An aspartate that both antibody chains reach for marks this site on 5-formyltetrahydrofolate cyclo-ligase from Acetobacteraceae, an enzyme that uses ATP to return a stored form of folate to the active pool. The binder is an antibody Fv, a heavy-chain and a light-chain variable domain, and residues are counted straight along each chain as shown, not by an antibody numbering scheme.

Target sequence: MAAPQISDLDLLKKDLRLKMAQLRQAASPDDEAALRKFLLKEILARPAHRIAAVWPLAGEVDLRPLCHALSASGRQVLLPETTPKGSPLIFRRWTPAGIMTAGRFGTSHPEGEIDIPDLVLVPFLAFDASGYRLGYGGGYYDRTLAMLDVPAIGFGFAGQQVERVPRGPYDIPIPAIVTERGIIRTDPSKITMKD

Starting design: VH: EVQLVESGGGLVQPGGSLRLSCAASGFTISNFKMHWVRQAPGKGLEWVASINARFDRTSYADSVKGRFTISADTSKNTAYLQMNSLRAEDTAVYYCARIYLSKEELIFAFAYWGQGTLVTVSS VL: DIQMTQSPSSLSASVGDRVTITCRASQSDTDWLAWYQQKPGKAPKLLIYSADTLYSGVPSRFSGSRSGTDFTLTISSLQPEDFATYYCQQYVYKEYTFGQGTKVEIK

In silico complex, binder last:
């Protein structure tokens, strides 16, 4: 049985994921707190009411304090439930007192009602100044953003910035990325260097 | 109860214009993407356009880009399809459609359809 | 561009027959596909979503499956109310693509 063919784009993405995994640094508590502070400020400046946040896996940025702050501010926090491969994510309402249930691929999700976000926080392994991001390989957020057509904010640490993220026609750039150093407003229409 | 009601169909000359309406009830259109799907007589279904009314984000099939404009008026809970430069091949029943959402389930498929409105493009 | 090739374009069958309709996707990197039933003069009705999941209220004689880029709708025992046209539909990156349809007629 012949192995499936892997496109050049997929190989570039795989190579970058491996590099970023090897270069991963544990963020200091101060850096995580700064990231959450800038995220909260940006979210509250928007008219969004249903915020799709992220529940951290081991080694990921911990947005749980942000989820509590958003809930206290009167926003509805939603958290993703991982769907079968090839599908968009669905989102469930989260509350501080709510119960978390184990899901696919070691993830967790709340037991709350399903709802549709009007703002999505997007995690990544790497990003560039044009707003492209390298995700964890499942394609979930690109499918979800395409399906919902709602605003998104990418979030991570400044050290995750690379010169250029490999991208294809279905990768969706994000117009705003928040790091521990503040907000980066991206312009995907600018092309300054080509492969 | 979710209901979608199309209106505005009729007979129009080639090169003419027509505006279709999709009046929604039982939900607020700013919370869902609205879709237009058409069906030529005796033919299959063809997706035409979609809008997220809250963020004014639109997408179009290649067959209608530059000629059709989807829009919404959230105060009237109504989506619109402005059709310009009409051609004979635009003759079809035009449906509006929406995905399914309940407290327990979200289905990314068209569970709700209107009854359709007929557009005839003929000399 | 995504193209859906649906076969057959029509078939004749008797009540009680097992009926199989196939859609072939031009691209294999998504598992999402829906099936619809449409009767003359009526809007389509959703039957199956995510390739193999029955929509609420759809009789269990309907089932969906996938093998590679081939998606199949099966009616295990055709009933009189099942004479209709069936469409598959796929969604990839803001594009919705329908198959051309399969008309199921009474023999």
């Amino acid at each position: 049985m012949a192995a499936p063919q892997i496109s050049d784009l997929d190989l570039l993405k795989k190579d970058l994921r491996l590099k970023m995994a090897q270069l991963r640094q544990a963020a200091s508590p101060d850096d995580e707190a700064a990231l959450r502070k800038f995220l909260l400020k940006e979210i509250l400046a928007r008219p969004a009411h249903r915020i799709a946040a992220v529940w951290p896996l081991a080694g990921e940025v911990d947005l749980r304090p942000l989820c509590h702050a958003l809930s206290a501010s009167g926003r509805q926090v939603l958290l993703p439930e991982t769907t079968p491969k090839g599908s968009p994510l669905i989102f469930r309402r989260w509350t501080p007192a709510g119960i978390m249930t184990a899901g696919r691929f070691g993830t967790s999700h709340p037991e709350g009602e399903i709802d549709i976000p009007d703002l999505v926080l997007v995690p990544f392994l790497a990003f560039d100044a044009s707003g492209y991001r390298l995700g964890y390989g499942g394609g979930y957020y690109d499918r979800t953003l395409a399906m919902l057509d709602v605003p998104a904010i990418g979030f991570g640490f400044a050290g995750q910035q690379v010169e250029r993220v490999p991208r294809g026609p279905y990768d969706i750039p994000i117009p705003a990325i928040v790091t521990e150093r503040g907000i980066i407003r991206t312009d995907p229409s600018k092309i300054t260097m080509k492969d | 109860e979710v209901q979608l009601v199309e209106s505005g169909g009729g007979l129009v000359q080639p090169g003419g214009s027509l505006r279709l309406s999709c009046a929604a009830s039982g939900f607020t259109i700013s919370n869902f993407k609205m879709h237009w799907v058409r069906q030529a007589p005796g033919k299959g279904l063809e997706w035409v356009a979609s809008i997220n009314a809250r963020f004014d984000r639109t997408s179009y099939a290649d067959s209608v880009k530059g000629r059709f404009t989807i829009s919404a008026d959230t105060s009237k809970n109504t989506a619109y399809l402005q059709m310009n430069s009409l051609r004979a091949e635009d003759t079809a029943v035009y449906y509006c459609a929406r995905i399914y959402l309940s407290k327990e389930e979200l289905i990314f498929a068209f569970a709700y359809w209107g009854q359709g409105t007929l557009v005839t493009v003929s000399s | 561009d995504i193209q859906m090739t649906q076969s057959p374009s029509s078939l004749s069958a008797s009540v009680g027959d097992r009926v199989t309709i196939t859609c072939r996707a031009s691209q294999s990197d998504t598992d999402w596909l829906a099936w619809y039933q449409q009767k003359p003069g009526k809007a389509p009705k959703l039957l199956i979503y995510s390739a193999d999941t029955l929509y609420s209220g759809v009789p269990s004689r309907f089932s969906g499956s996938r093998s590679g880029t081939d998606f199949t709708l099966t009616i295990s025992s055709l009933q009189p109310e099942d004479f209709a046209t069936y469409y598959c539909q796929q969604y990839v990156y803001k594009e919705y693509t329908f198959g051309q349809g399969t008309k199921v007629e009474i023999k």

The aspartate is the target's Asp149. In the starting design, heavy-chain Lys33 and light-chain Lys94 both form salt bridges with it. To one side, the target's Ile90, Ile114 and Ile116 make a greasy patch facing the third heavy-chain loop; to the other, Tyr170 and Ile172 face the third light-chain loop. Nothing here has been measured in a laboratory: the structures are computed, and each effect is called from how a structure prediction model rates the interface. The starting design is the first baseline.

The first round makes the heavy-chain change L101Q. With L101Q applied, binding to the target is presumably much reduced, and the baseline stands. Leu101, in the third heavy-chain loop, packs on the target's Ile114 and Ile116. With Gln101 the model finds no placement it trusts. A likely reason is that a polar side chain is a poor match for two isoleucines.

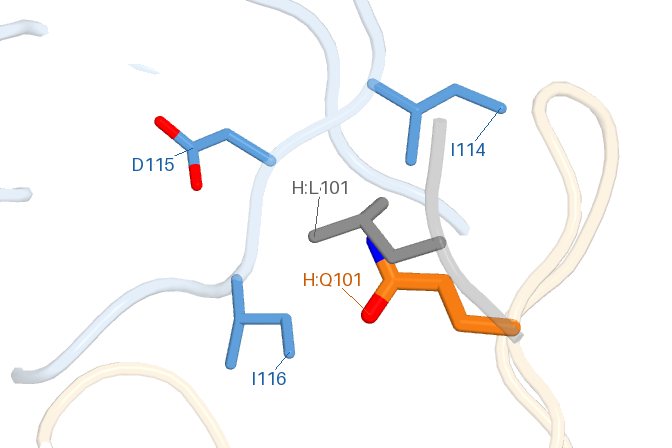
Heavy-chain L101Q beside the target's Ile114, Asp115 and Ile116, with the old side chain in gray, the new one in orange and the target's residues in blue. The close-ups each come from a single predicted structure, whose polar contacts are dashed; some don't hold up in repeat predictions, and the text doesn't count them.

The next round turns to the third light-chain loop. Mutant light-chain Y93L; the predicted target binding is strongly diminished, and the change is dropped. Tyr93 packs on the target's Tyr170 and Ile172, whereas no reliable contact can be read for Leu93. Leucine is greasy too, so the loss of the aromatic ring is the more plausible cause.

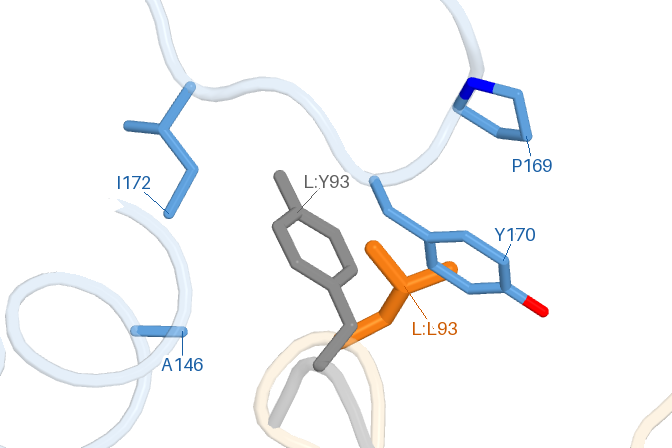
Light-chain Y93L near the target's Ala146, Pro169, Tyr170 and Ile172.

Four changes follow together: heavy-chain R57F, K103H and F108L, with light-chain Y93E. If the binder takes on all four, its engagement with the target will likely be impaired, so the baseline is kept. In the baseline, Arg57 packs on Asp149 and Pro151 and bonds to the backbone of Val150; Lys103 pairs with Glu113; Phe108 packs on Pro88, Met147 and Leu148. In the variant the whole binder sits elsewhere on the target. Phe57 rests on Thr95, Glu93 meets His68, and His103 and Leu108 make only marginal contacts. Perhaps too many anchors change at once; no single change can be blamed.

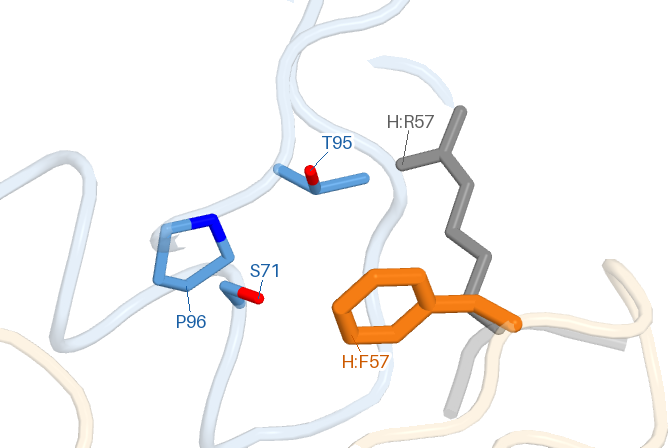
Heavy-chain R57F, with the old binder laid onto the new pose, near the target's Ser71, Thr95 and Pro96.

Heavy-chain L106M is tried alone. Now, when it comes to L106M, predicted binding to the target stays about where it was, and the baseline keeps its leucine. Leu106 packs on the target's Ile90, Ile114 and Ile116; Met106 keeps the last two and gives up Ile90. Methionine is similar in size and also greasy, which probably explains the small effect.

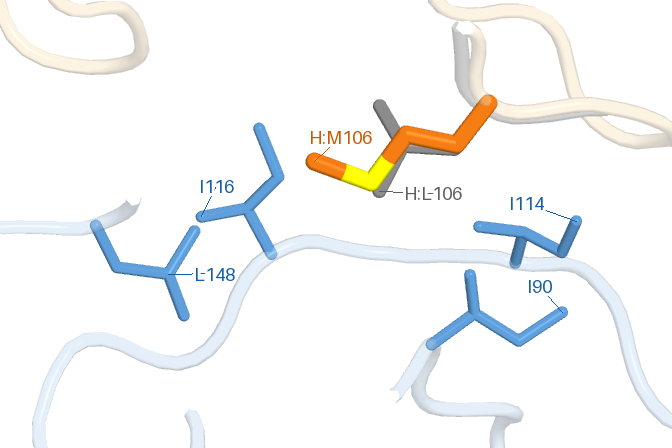
Heavy-chain L106M among the target's Ile90, Ile114, Ile116 and Leu148.

Another round combines heavy-chain L101I and E104M with light-chain Y91V and Y93F. Once these are introduced, the modelled interaction between this binder and the target weakens greatly, and none is carried forward. Tyr91 packs on the target's Ala146 and Met147 and its side chain bonds to their backbone, while Glu104 lies only at the margin, near Arg92 and Ile114. None of the four new residues has a dependable position. Isoleucine and phenylalanine stay close to what they replace, so the contacts do not explain so large a loss.

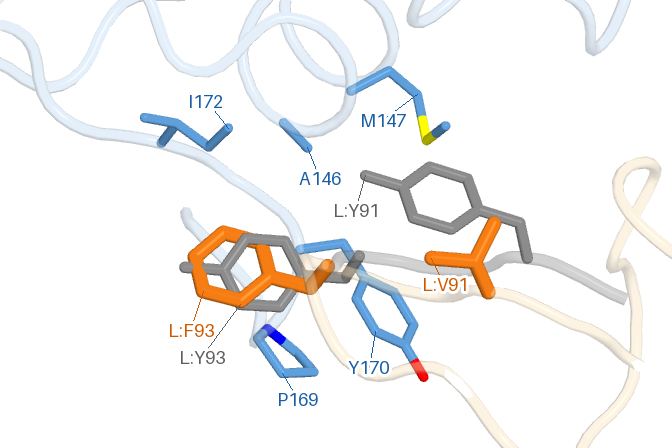
Light-chain Y93F and Y91V near the target's Ala146, Met147, Pro169, Tyr170 and Ile172.

Next come heavy-chain L101Y, K103R and L106F with light-chain Y93M. Predicted affinity for this variant goes down sharply, and the baseline is unchanged. The two leucines sit against the target's isoleucines, and Lys103 pairs with Glu113, a charge that arginine would preserve. Still, the model cannot place the variant with confidence. Two bulky rings may be too large for the space the leucines fill, though the four changes cannot be told apart.

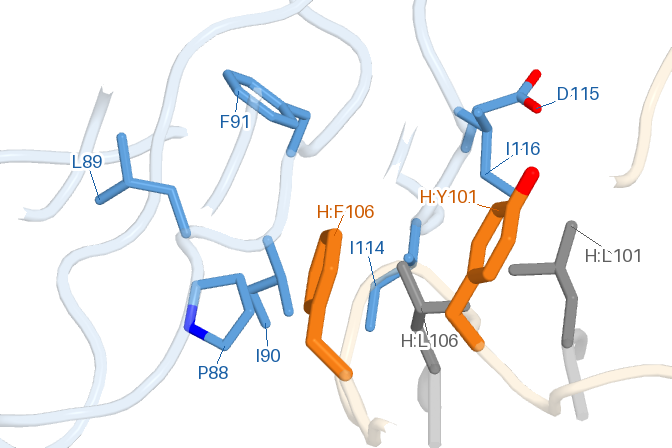
Heavy-chain L106F and L101Y, laid onto the earlier design's pose, near the target's Pro88, Leu89, Ile90, Phe91, Ile114, Asp115 and Ile116.

Light-chain Y96W is tested by itself. With Y96W applied, binding to the target is presumably much reduced, and Tyr96 stays in the baseline. This residue, at the end of the third light-chain loop, only grazes the target's Met147, and Trp96 has no trustworthy placement. So slight a contact does not account for the size of the drop; the larger tryptophan may disturb its surroundings instead.

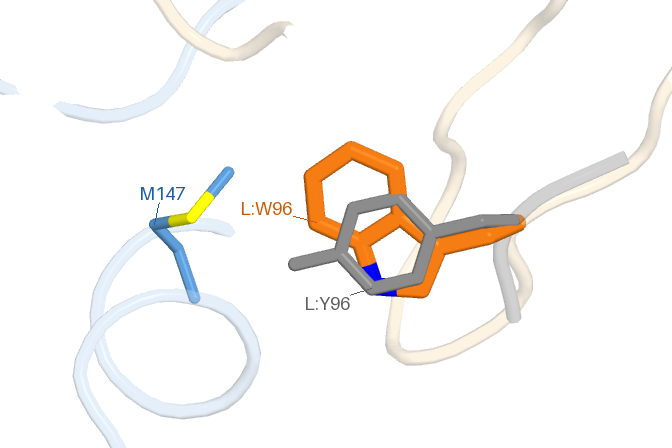
Light-chain Y96W near the target's Met147.

The following round pairs one change from each chain. Mutant heavy-chain L101F with light-chain Y91H; the predicted target binding is strongly diminished, and both are set aside. Leu101 loses its assured packing on Ile114 and Ile116, and Tyr91 its packing and bonds at Ala146 and Met147, because the complex is no longer placed reliably. Phenylalanine is bulkier than leucine, a possible cause, but the pair does not show which change matters.

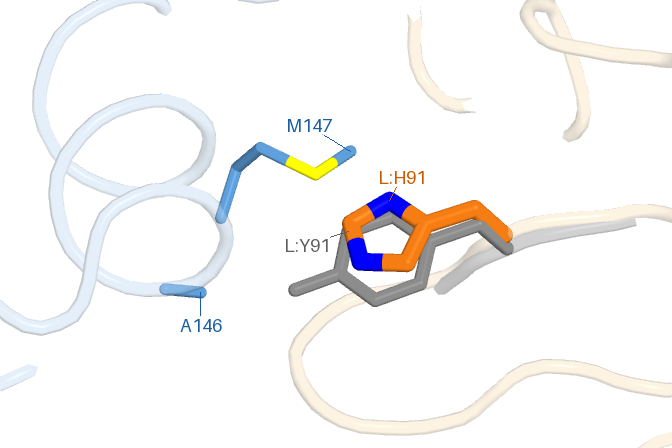
Light-chain Y91H, laid onto the earlier design's pose, near the target's Ala146 and Met147.

Heavy-chain F108W comes alone. If the binder takes on F108W, its engagement with the target will likely be enhanced, and Trp108 enters the baseline. Phe108 packs on the target's Pro88, Met147 and Leu148, and Trp108 packs on the same three, while nearby Leu106 gives up its contact with Ile116. The set of neighbours does not grow, so the gain may come from tryptophan's larger aromatic surface.

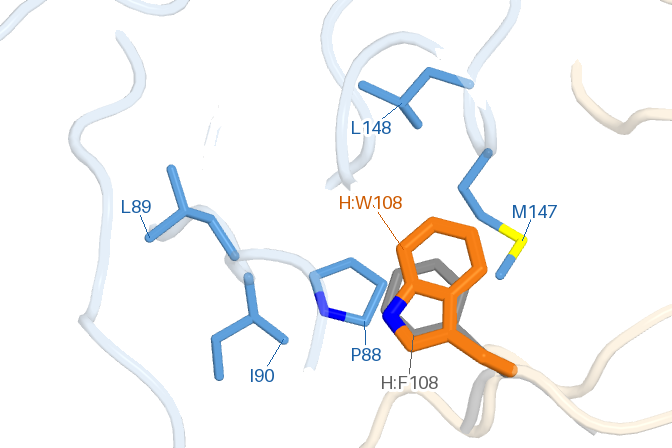
Heavy-chain F108W among the target's Pro88, Leu89, Ile90, Met147 and Leu148.

On this new baseline, a round combines heavy-chain S59G, L106A and W108L with light-chain Y91R. Now, when it comes to these four, predicted binding to the target gets far worse, and the baseline holds. Ser59 barely reaches Asp149, but Leu106 packs on Ile90 and Trp108 on Pro88, Met147 and Leu148. No confident arrangement remains. Alanine and leucine are smaller than the residues they replace and probably fill the greasy area less well, though the shares are unknown.

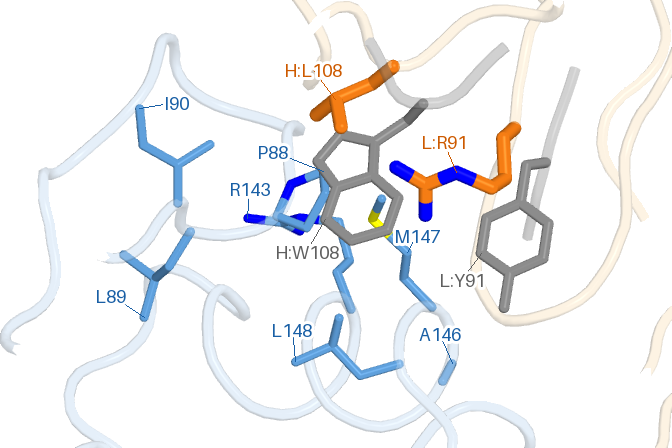
Heavy-chain W108L and light-chain Y91R near the target's Pro88, Leu89, Ile90, Arg143, Ala146, Met147 and Leu148.

Heavy-chain K33R and R57Y are then joined by light-chain Y91L and Y93H. Once they are introduced, the modelled interaction between this binder and the target weakens greatly, and all four are discarded. Lys33, in the first heavy-chain loop, forms a salt bridge with Asp149 and bonds to the backbone of Ala146 and Met147. Arg57 packs on Asp149, Val150 and Pro151. None of these contacts can be relied on in the variant. Arginine keeps the positive charge at position 33, so a lost charge there cannot be the reason, and the rest stays unresolved.

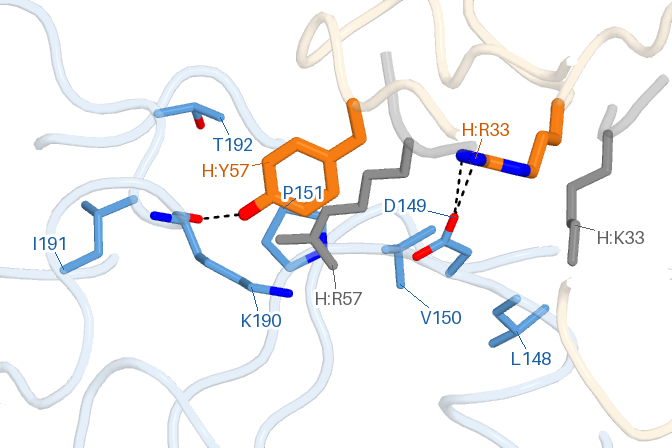
Heavy-chain R57Y and K33R near the target's Leu148, Asp149, Val150, Pro151, Lys190, Ile191 and Thr192.

The next combination is heavy-chain R57Q and E104T with light-chain D31N and Y91H. Predicted affinity for this variant goes up, and all four changes join the baseline. Gln57 keeps only the packing on Asp149, and Thr104 still just brushes Ile114. His91 stays packed on Ala146 and Met147 but loses the bonds to their backbone. Asn31, in the first light-chain loop, now packs on Gly86, where Asp31 made only marginal contact. Since more contacts are lost than gained, they do not explain the improvement, and none of the four can claim it.

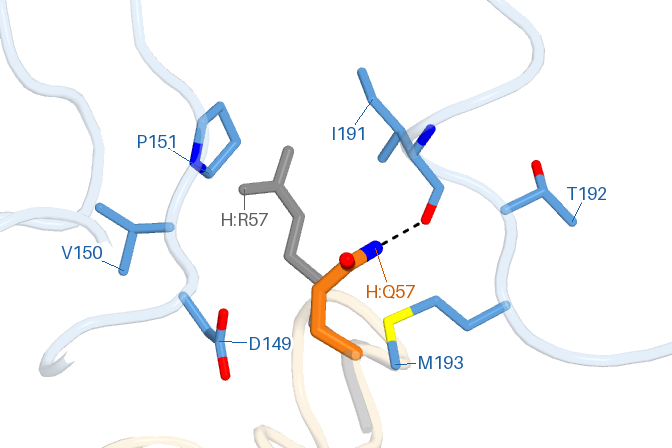
Heavy-chain R57Q near the target's Asp149, Val150, Pro151, Ile191, Thr192 and Met193.

Heavy-chain T104N and light-chain W32E form the following pair. With both applied, binding to the target is presumably enhanced, and they become part of the baseline. Trp32 packs on the target's Pro88 and Met147; Glu32 keeps Pro88, leaves Met147, and adds packing and a hydrogen bond at Ser87. Nearby, light-chain Asn31 also bonds to Ser87 and light-chain Asp29 forms a salt bridge with Arg143, while His91 lets go of Ala146. Asn104 remains marginal, near Arg92 and Ile114. A polar residue plausibly suits Ser87 better than tryptophan does, but the pair is not separated.

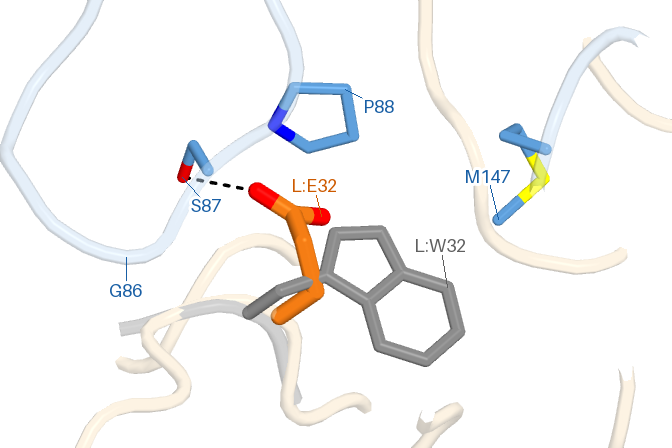
Light-chain W32E near the target's Gly86, Ser87, Pro88 and Met147.

A further pair touches Asp149 from both chains. Mutant heavy-chain Q57N with light-chain K94L; the predicted target binding is diminished, and the baseline keeps Gln57 and Lys94. Asn57 actually gains hydrogen bonds to Asp149, both to its side chain and to its backbone. Leu94 packs on Ala146 and Asp149 but gives up the salt bridge, and Lys33 loses its bond to the backbone of Met147. The missing positive charge opposite Asp149 is a reasonable suspect, not an isolated one.

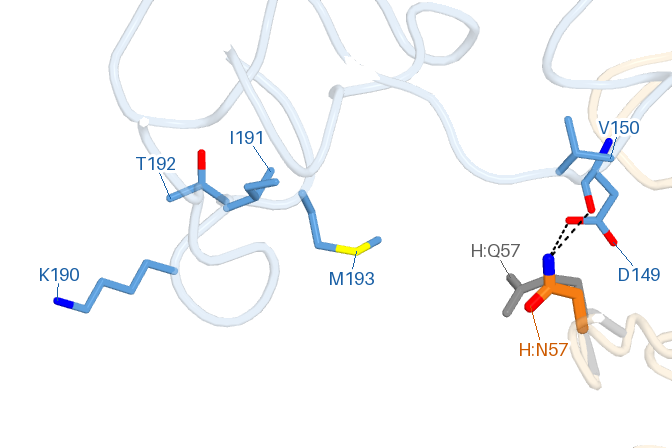
Heavy-chain Q57N near the target's Asp149, Val150, Lys190, Ile191, Thr192 and Met193.

Now heavy-chain S59N and K103L are combined with light-chain E32V and K94I. If the binder takes on all four, its engagement with the target will likely be severely impaired, so none is retained. Lys103 packs on Glu113 and its backbone pairs with that of Ile114; Glu32 bonds to Ser87; Lys94 holds Asp149. The variant has no dependable placement. Three of the changes put greasy side chains where charged ones face acidic or polar partners, a probable though shared cause.

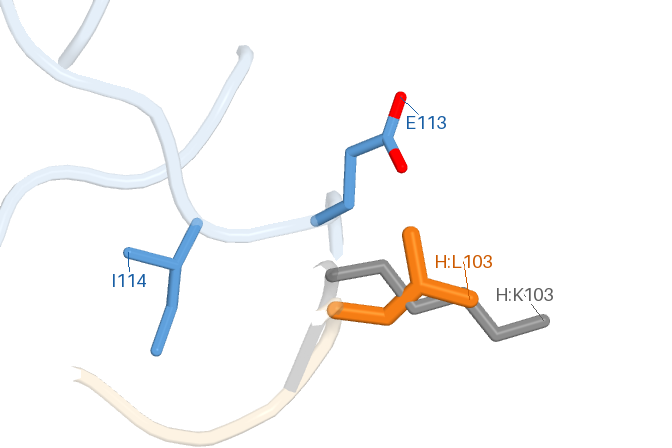
Heavy-chain K103L near the target's Glu113 and Ile114.

Heavy-chain R54Y and D56P alter the second heavy-chain loop. Now, when it comes to this pair, predicted binding to the target gets worse, and the baseline stands. Arg54 packs on and forms a salt bridge with the target's Asp118, despite the like charge of Arg50 close by; Asp56 barely meets Lys194. Neither Tyr54 nor Pro56 holds a steady contact. Tyrosine has no charge to offer Asp118, which may explain the loss, although proline arrives with it.

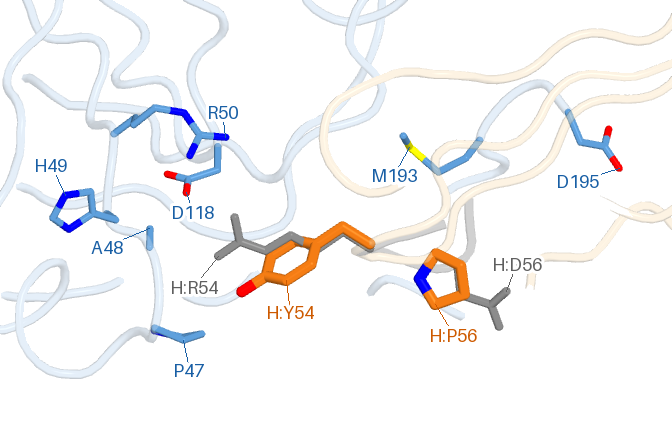
Heavy-chain R54Y and D56P near the target's Pro47, Ala48, His49, Arg50, Asp118, Met193 and Asp195.

The best design overall is therefore the baseline that already carries T104N and W32E. Relative to the start it has heavy-chain R57Q, E104N and F108W and light-chain D31N, W32E and Y91H, and it is predicted to bind far better.

Best design: VH: EVQLVESGGGLVQPGGSLRLSCAASGFTISNFKMHWVRQAPGKGLEWVASINARFDQTSYADSVKGRFTISADTSKNTAYLQMNSLRAEDTAVYYCARIYLSKNELIWAFAYWGQGTLVTVSS VL: DIQMTQSPSSLSASVGDRVTITCRASQSDTNELAWYQQKPGKAPKLLIYSADTLYSGVPSRFSGSRSGTDFTLTISSLQPEDFATYYCQQHVYKEYTFGQGTKVEIK

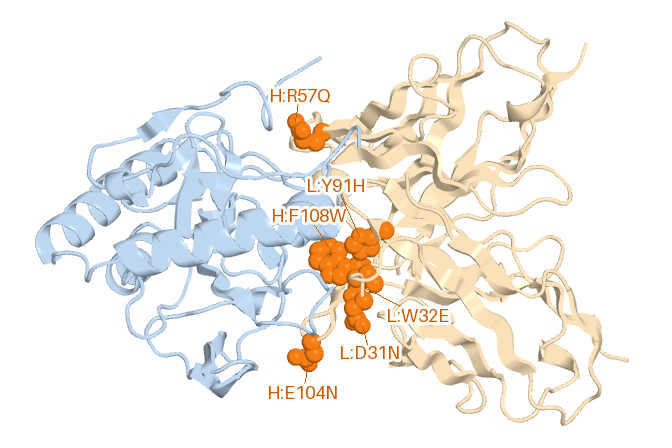
The whole final complex, with the target in pale blue, the binder in pale orange, and the side chains that differ from the start as orange spheres.

What this target wants, as far as the predictions go, is a greasy heavy-chain centre ringed by well-placed charges. At heavy-chain 101 they favor leucine against Ile114 and Ile116: glutamine alone is heavily penalized, and isoleucine, phenylalanine and tyrosine appear only in combinations that fall far behind. Position 106 accepts leucine or methionine, while alanine and phenylalanine are seen only in poor combinations. Position 108 favors a large aromatic, tryptophan over phenylalanine, against Pro88, Met147 and Leu148.

On the light chain, the predictions favor tyrosine at 93, facing Tyr170 and Ile172, and at 96, where leucine and tryptophan respectively are costly on their own. Polar residues at 31 and 32 appear to suit Gly86 and Ser87. Histidine at 91 is acceptable in the best design, though it also occurs in a poor pair.

Positive charges look worth keeping at heavy-chain 33 and light-chain 94 for Asp149, at heavy-chain 54 for Asp118, and at heavy-chain 103 for Glu113. That advice is less certain, because each was changed only in company, and arginine at 33 or 103 did not rescue its combination. Heavy-chain 57 does not need its arginine, as glutamine serves in the best design, and 104, at the margin, accepts threonine or asparagine. The things to avoid are polar side chains facing the isoleucines, greasy ones facing the acidic residues, and extra bulk where a leucine or tyrosine already fits.